Interviewer: The target is a SnoaL-like domain-containing protein: MTLNTPKTWDELPPTITTYLTAHEAKDAATAITVFAPDAVVTDEGHTYRGHDSISDWLCNAASEFSFTTEFVGATTPEAGGVDVVQHLEGDFPGGTADLHFRFTLDGALITRLVIEP

The starting binder is a nanobody: QVQLVESGGGLVQAGGSLRLSCAVSGRTSSVYAVGWFRQAPGKEREFVATINWSSGGTLYADSVKGRFTISRDTAKNMVFLQMNSLKIEDTALYYCAVMTYPSYRRYSRPDYYDYWGQGTQVTVSS

Backbone model:
Amino acid sequence: MTLNTPKTWDELPPTITTYLTAHEAKDAATAITVFAPDAVVTDEGHTYRGHDSISDWLCNAASEFSFTTEFVGATTPEAGGVDVVQHLEGDFPGGTADLHFRFTLDGALITRLVIEP
Amino acid sequence: QVQLVESGGGLVQAGGSLRLSCAVSGRTSSVYAVGWFRQAPGKEREFVATINWSSGGTLYADSVKGRFTISRDTAKNMVFLQMNSLKIEDTALYYCAVMTYPSYRRYSRPDYYDYWGQGTQVTVSS
């Protein structure tokens, strides 16, 4: 296990809290603003590259379910980036999930986001 | 890898019932969910039902809700689709499919399922 520095919500970069808050509010217009133009999102093994693809992903137009998120904790690995754990509860068949949101930033913008268990 | 074999298809009159079975073998520890899809000639593959392997949570297409029941037997690595009150429009080739990667967003999309059976034909006559 790499050395990880625990972070509270208030210690997260504003870019990340803006994304997480906008995502919870289903506010795709705000959420897209924190992604670099050539950013890459990987979620559930599927990859979304660039603003058009990420915006479609953000809108939940293809999402079959409603869920809530709860911040569990975050770390800043020595390899870089920020790893945020959120607990999801919803009407998807699995019911609950604890997911890692692994962000890579360049300045105030997300260049890569990987969401995985 | 995971292998899937469907059985139980056949010819049935409208209003009748059939029970489909799907035997799951191979690397079964990787199974997250098992679903049923169907495809009628000239149409795209259509979601029917899915069951989460560990939780038993289910999802049904609106067109089959209340008529079809998906279930699983984790000890035997089997999934079943009980189809009641069958209609002519239920006629299709029925596929069993496995999702190996956890999902909180989509269970009805075929591209979320990694392994597929060869299908079993269900034909509903008037």

Where do they meet?

Designer: The binder's CDR3 loop lies against the target's acidic Asp43, Glu44 and Glu64 and a hydrophobic patch around Phe92, while CDR2 sits by target Pro93. Numbering is sequential along each chain. All structures and outcomes here are computed predictions, not measurements.

Interviewer: Binder Ser55 hydrogen-bonds to target Pro93's backbone, and binder Ser108 to target Glu64. Is binding better with asparagine in place of Ser55 and glutamate in place of Ser108?

Designer: No, it's predicted to be far worse, with no reliable pose. Glutamate may repel Glu64, but either substitution could be responsible.

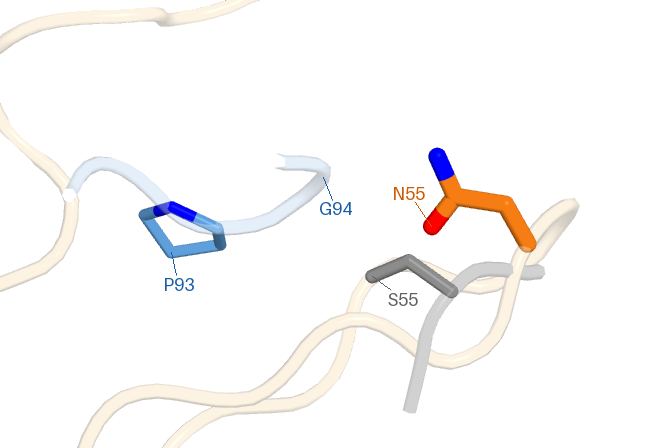
Asparagine (orange) in place of binder Ser55 (gray), with target Pro93 and Gly94 (blue). Dashes in these pictures mark polar contacts in a single prediction; the text goes by what most predictions agree on, which may be fewer bonds.

Interviewer: Binder Tyr107 rests against target Phe65 and Pro93 and hydrogen-bonds to Glu64 and Gly94. Should serine in place of Tyr107 go into affinity maturation?

Designer: No, it seems to undermine predicted binding severely. No dependable complex emerges, probably because serine cannot cover that nonpolar surface.

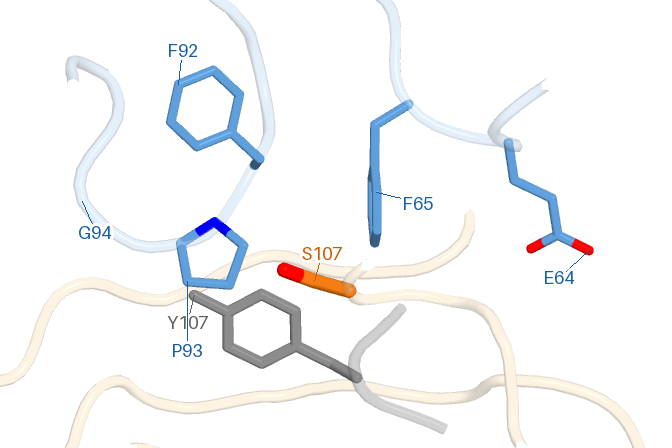
Serine in place of binder Tyr107, with target Phe65, Pro93 and Gly94.

Interviewer: Binder Tyr112 leans on target Glu44 and His46. What consequence does valine in place of Tyr112 have?

Designer: Essentially none for modelled binding, so the starting design remains the current lead. Valine only grazes His46, and binder Arg106 loses its hydrogen bond to target Ala62. The ring's packing apparently contributes little.

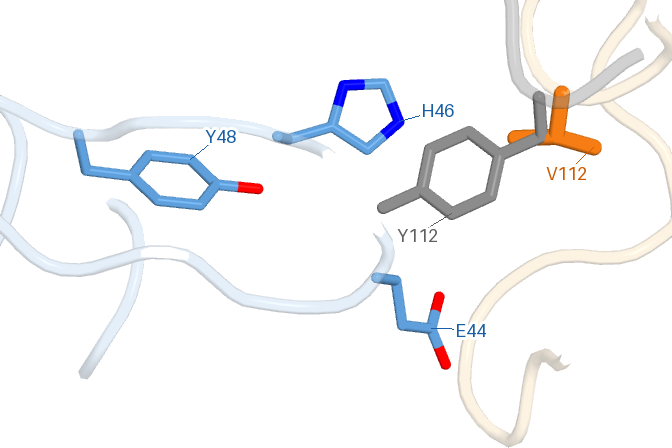
Valine in place of binder Tyr112, with target Glu44, His46 and Tyr48.

Interviewer: Binder Tyr104 hydrogen-bonds to target Asp43 and Glu44 and nestles among Phe67, Leu88, Phe92 and Leu99. What would you expect from phenylalanine in place of Tyr104, plus alanine in place of Ser108, target Glu64's partner?

Designer: Probably much weaker binding, and the pose is uncertain. Each substitution removes a hydroxyl facing an acid, but their costs can't be separated.

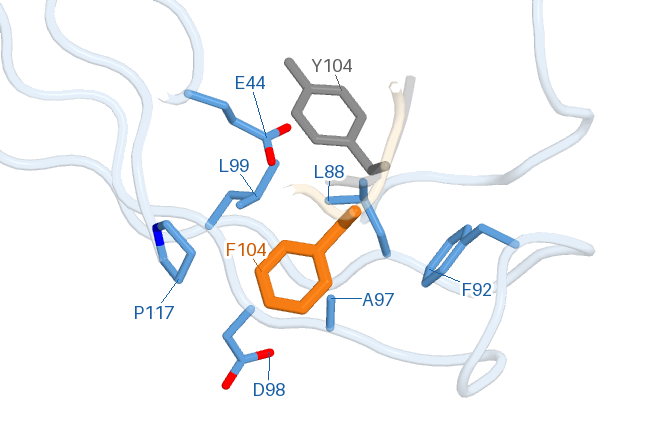
Phenylalanine in place of binder Tyr104, with target Glu44, Leu88, Phe92 and Leu99.

Interviewer: Binder Arg105 contacts target Glu44, Trp57 and Glu64. With tyrosine in place of Arg105, would you call the variant stronger or weaker?

Designer: Weaker, by prediction, and without a trustworthy placement. A flexible, positive side chain plausibly suits these acidic surroundings better than a rigid ring.

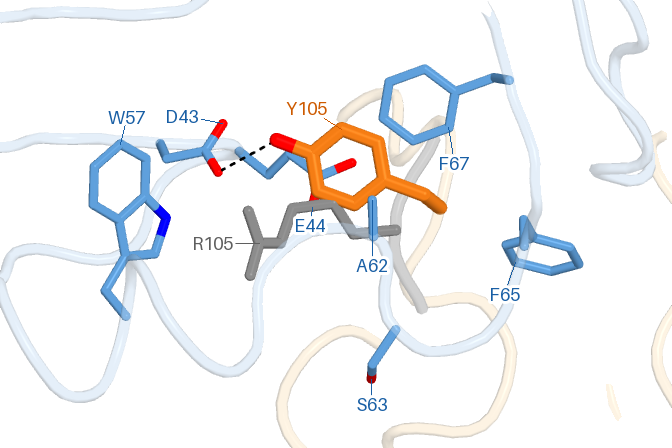
Tyrosine in place of binder Arg105, with target Asp43, Glu44 and Trp57.

Interviewer: Is binding better with glycine in place of Ser55, whose hydroxyl reaches target Pro93's backbone?

Designer: No, it's computed to be worse. There is no firm pose to inspect, though glycine removes the hydroxyl and may loosen CDR2.

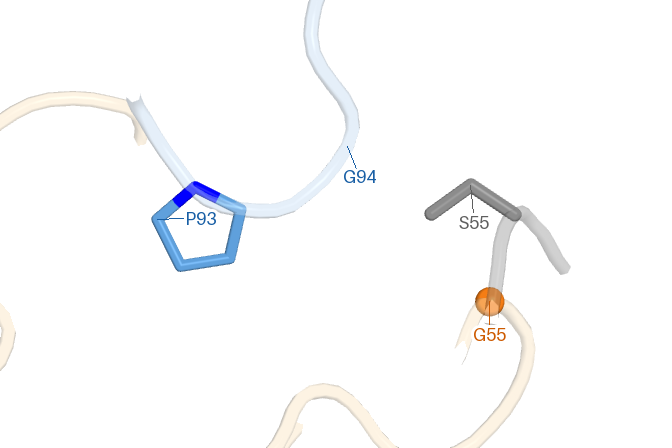
Glycine in place of binder Ser55, with target Pro93 and Gly94.

Interviewer: Binder Asn52 sits against target Pro93 and Gly94. Should lysine in place of Asn52 go forward?

Designer: No, predicted binding drops sharply, and the binder finds no convincing position. Lysine may be too long for this close approach to the target loop.

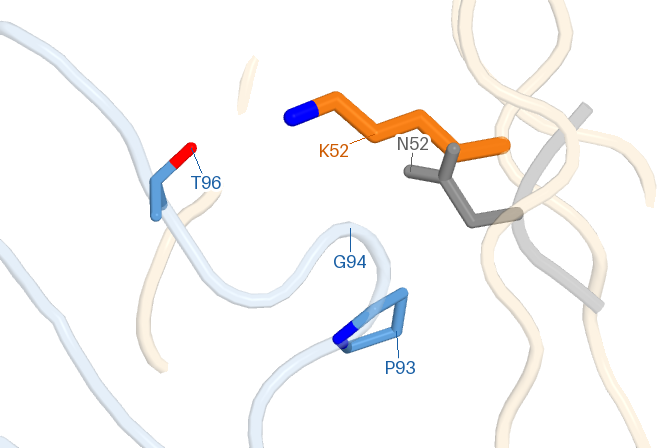
Lysine in place of binder Asn52, with target Pro93, Gly94 and Thr96.

Interviewer: Binder Pro102 touches target Pro117, while binder Tyr107 covers target Phe65 and Pro93. What follows from leucine in place of Pro102 and asparagine in place of Tyr107?

Designer: Modelled binding becomes far weaker, leaving the arrangement unresolved. Losing the ring would fit the serine result, but leucine may contribute too.

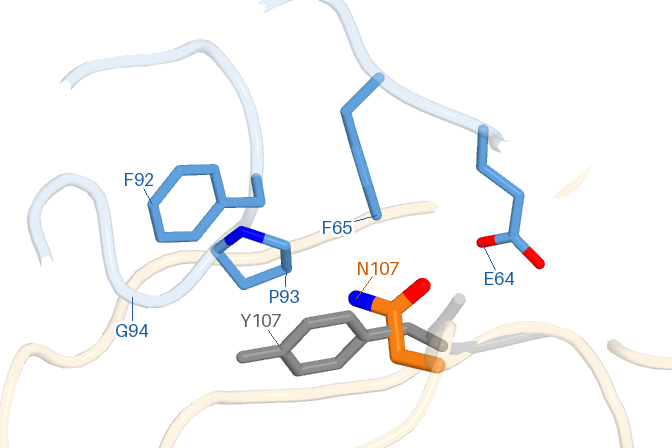
Asparagine in place of binder Tyr107, laid onto the earlier design's pose, with target Phe65 and Pro93.

Interviewer: Binder Leu59 also touches target Phe65. What would you expect from arginine in place of Leu59 together with serine in place of Tyr107?

Designer: Probably weaker binding, so we keep the starting design. The predicted loss is smaller than with serine alone, suggesting arginine compensates somewhat, but no reliable structure shows how.

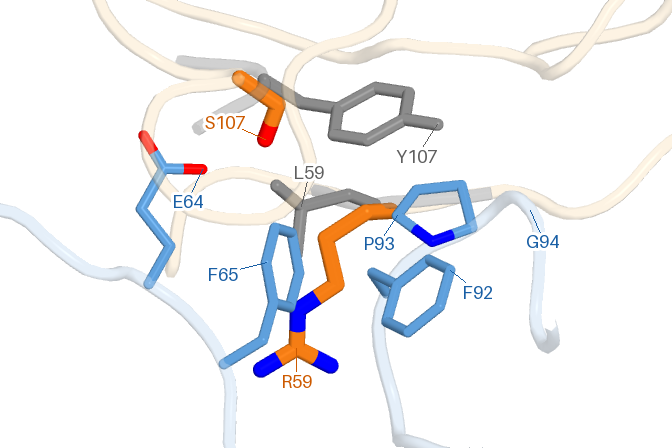
Serine in place of binder Tyr107 and arginine in place of Leu59, laid onto the earlier design's pose, with target Glu64, Phe65 and Pro93.

Interviewer: Take phenylalanine in place of Pro102, beside target Pro117, and arginine in place of Ser108, which hydrogen-bonds to target Glu64. Stronger or weaker?

Designer: Stronger in the prediction, and this becomes the current lead. Phe102 reaches target Phe92, Ala97 and Leu99 as well as Pro117, while Arg108 forms a salt bridge with Glu64. Binder Arg105 gains one with target Glu44, although binder Ser55 and Tyr104 lose their hydrogen bonds to target Pro93 and Asp43. Fuller hydrophobic packing and complementary charge could both help.

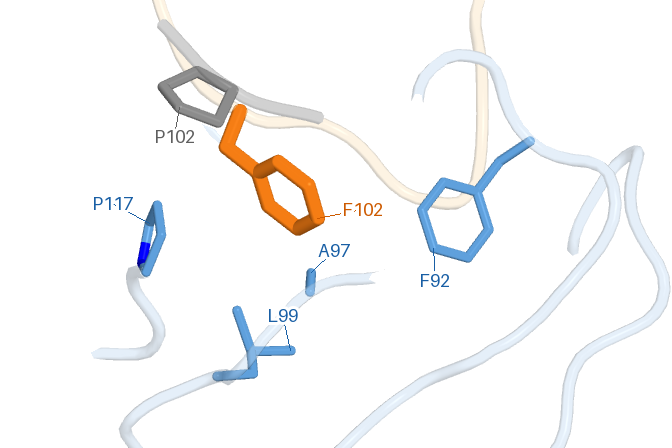
Phenylalanine in place of binder Pro102, with target Phe92, Ala97, Leu99 and Pro117.

Interviewer: Binder Tyr101 now lies along target Glu44, Gly45 and His46, and binder Tyr107 still covers target Phe65 and Pro93. Is binding better with asparagine in place of Tyr101 and tryptophan in place of Tyr107?

Designer: Better, yes, as modelled, and both join the current lead. Asn101 gives up His46, and Trp107 keeps tyrosine's partners. Binder Tyr104 regains its bond to target Asp43 but loses touch with Phe92. The larger ring may cover its patch better, though neither substitution is tested alone.

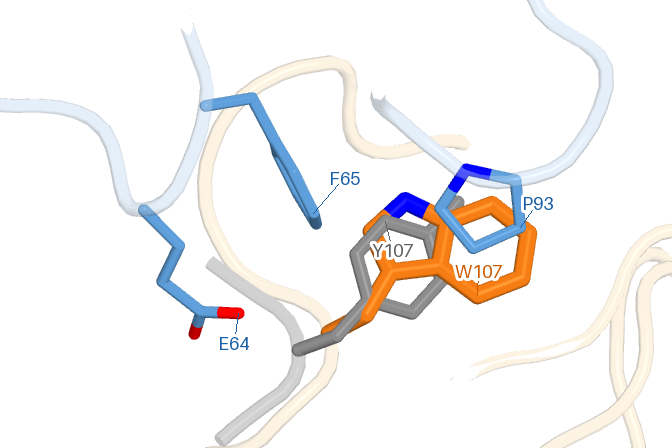
Tryptophan in place of binder Tyr107, with target Glu64, Phe65 and Pro93.

Interviewer: Binder Tyr112 now hydrogen-bonds to target Glu44 and touches His46. Should glutamine in place of Tyr112 go into affinity maturation?

Designer: Yes, it seems to boost predicted binding, so it enters the current lead. Gln112 hydrogen-bonds to His46 and Glu44's backbone, and binder Tyr32, Tyr104 and Arg106 pick up target Pro117, Phe92 and Glu44, respectively. Given valine's neutral result, well-placed polar groups probably matter more than bulk here.

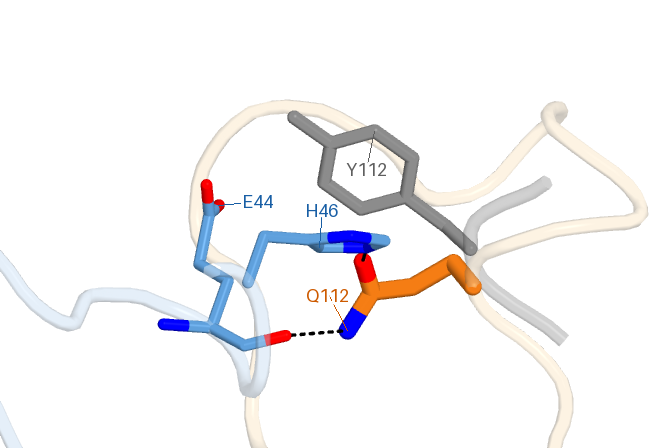
Glutamine in place of binder Tyr112, with target Glu44 and His46.

Interviewer: Binder Phe102 spans the hydrophobic patch, and binder Arg106 rests on target Glu44 and His46. What consequence do leucine in place of Phe102 and histidine in place of Arg106 have?

Designer: Computed binding becomes far weaker. Leu102 retains only target Pro117, and His106 leaves arginine's partners to hydrogen-bond with target Ala62's backbone. Lost packing, lost charge or both could explain it.

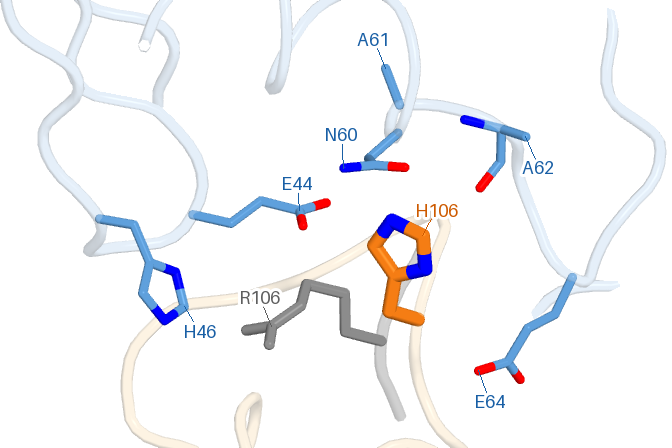
Histidine in place of binder Arg106, with target Glu44, His46 and Ala62.

Interviewer: What would you expect from tyrosine in place of Arg106, at that same contact with target Glu44 and His46?

Designer: Probably weaker binding, the prediction says. Tyr106 instead hydrogen-bonds to target Asn60 and lies against Ala62 and Ser63, which apparently doesn't make up for removing a positive residue beside Glu44.

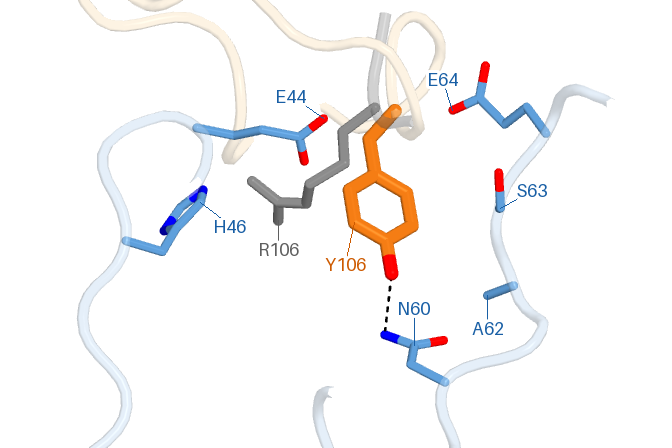
Tyrosine in place of binder Arg106, with target Glu44, Asn60, Ala62 and Ser63.

Interviewer: Binder Thr100 has no consistent target contact. With valine in place of Thr100 plus tyrosine in place of Arg106, is the variant stronger or weaker?

Designer: Neither. Predicted binding is comparable to the current lead, which stays. Tyr106 now touches target Glu44 alongside Ala62 and Ser63. Valine makes no steady contact either, so it may offset tyrosine's cost indirectly, through loop shape.

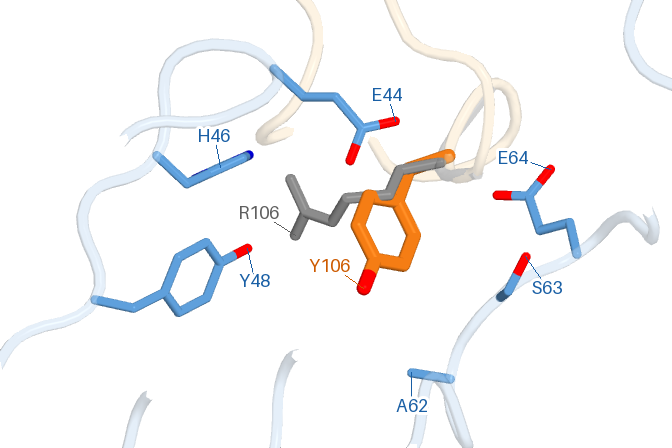
Tyrosine in place of binder Arg106, with target Glu44, Tyr48, Ala62 and Ser63.

Interviewer: Which design comes out best overall?

Designer: The one carrying Asn101, Phe102, Trp107, Arg108 and Gln112. Its interface is confidently modelled, and it is predicted to bind far better than the start: QVQLVESGGGLVQAGGSLRLSCAVSGRTSSVYAVGWFRQAPGKEREFVATINWSSGGTLYADSVKGRFTISRDTAKNMVFLQMNSLKIEDTALYYCAVMTNFSYRRWRRPDQYDYWGQGTQVTVSS

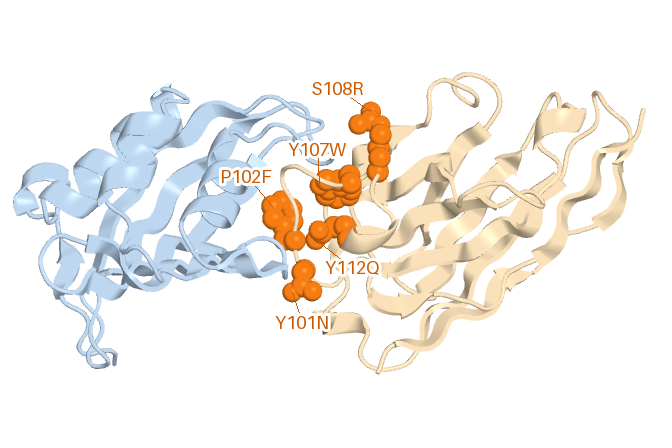
The final complex, with the target pale blue, the binder pale orange and side chains that differ from the start as orange spheres.

Interviewer: What does this target want from a binder?

Designer: The predictions favor a CDR3 that combines aromatic rings with positive charge. Binder Phe102 and Tyr104 cover the patch around target Phe92 and Leu99, with the tyrosine hydroxyl reaching Asp43, and binder Trp107 covers target Phe65 and Pro93. Binder Arg105, Arg106 and Arg108 meet target Glu44 and Glu64, while binder Gln112 supplies hydrogen bonds around target His46. Support for positions 102, 104 and 108 comes only from paired substitutions.

On the binder, the predictions argue against small polar residues at 107, lysine at 52, glycine at 55, tyrosine at 105 and tyrosine at 106 without Val100. More tentatively, they discourage leucine at 102, removing the hydroxyl at 104 and placing an acid at 108.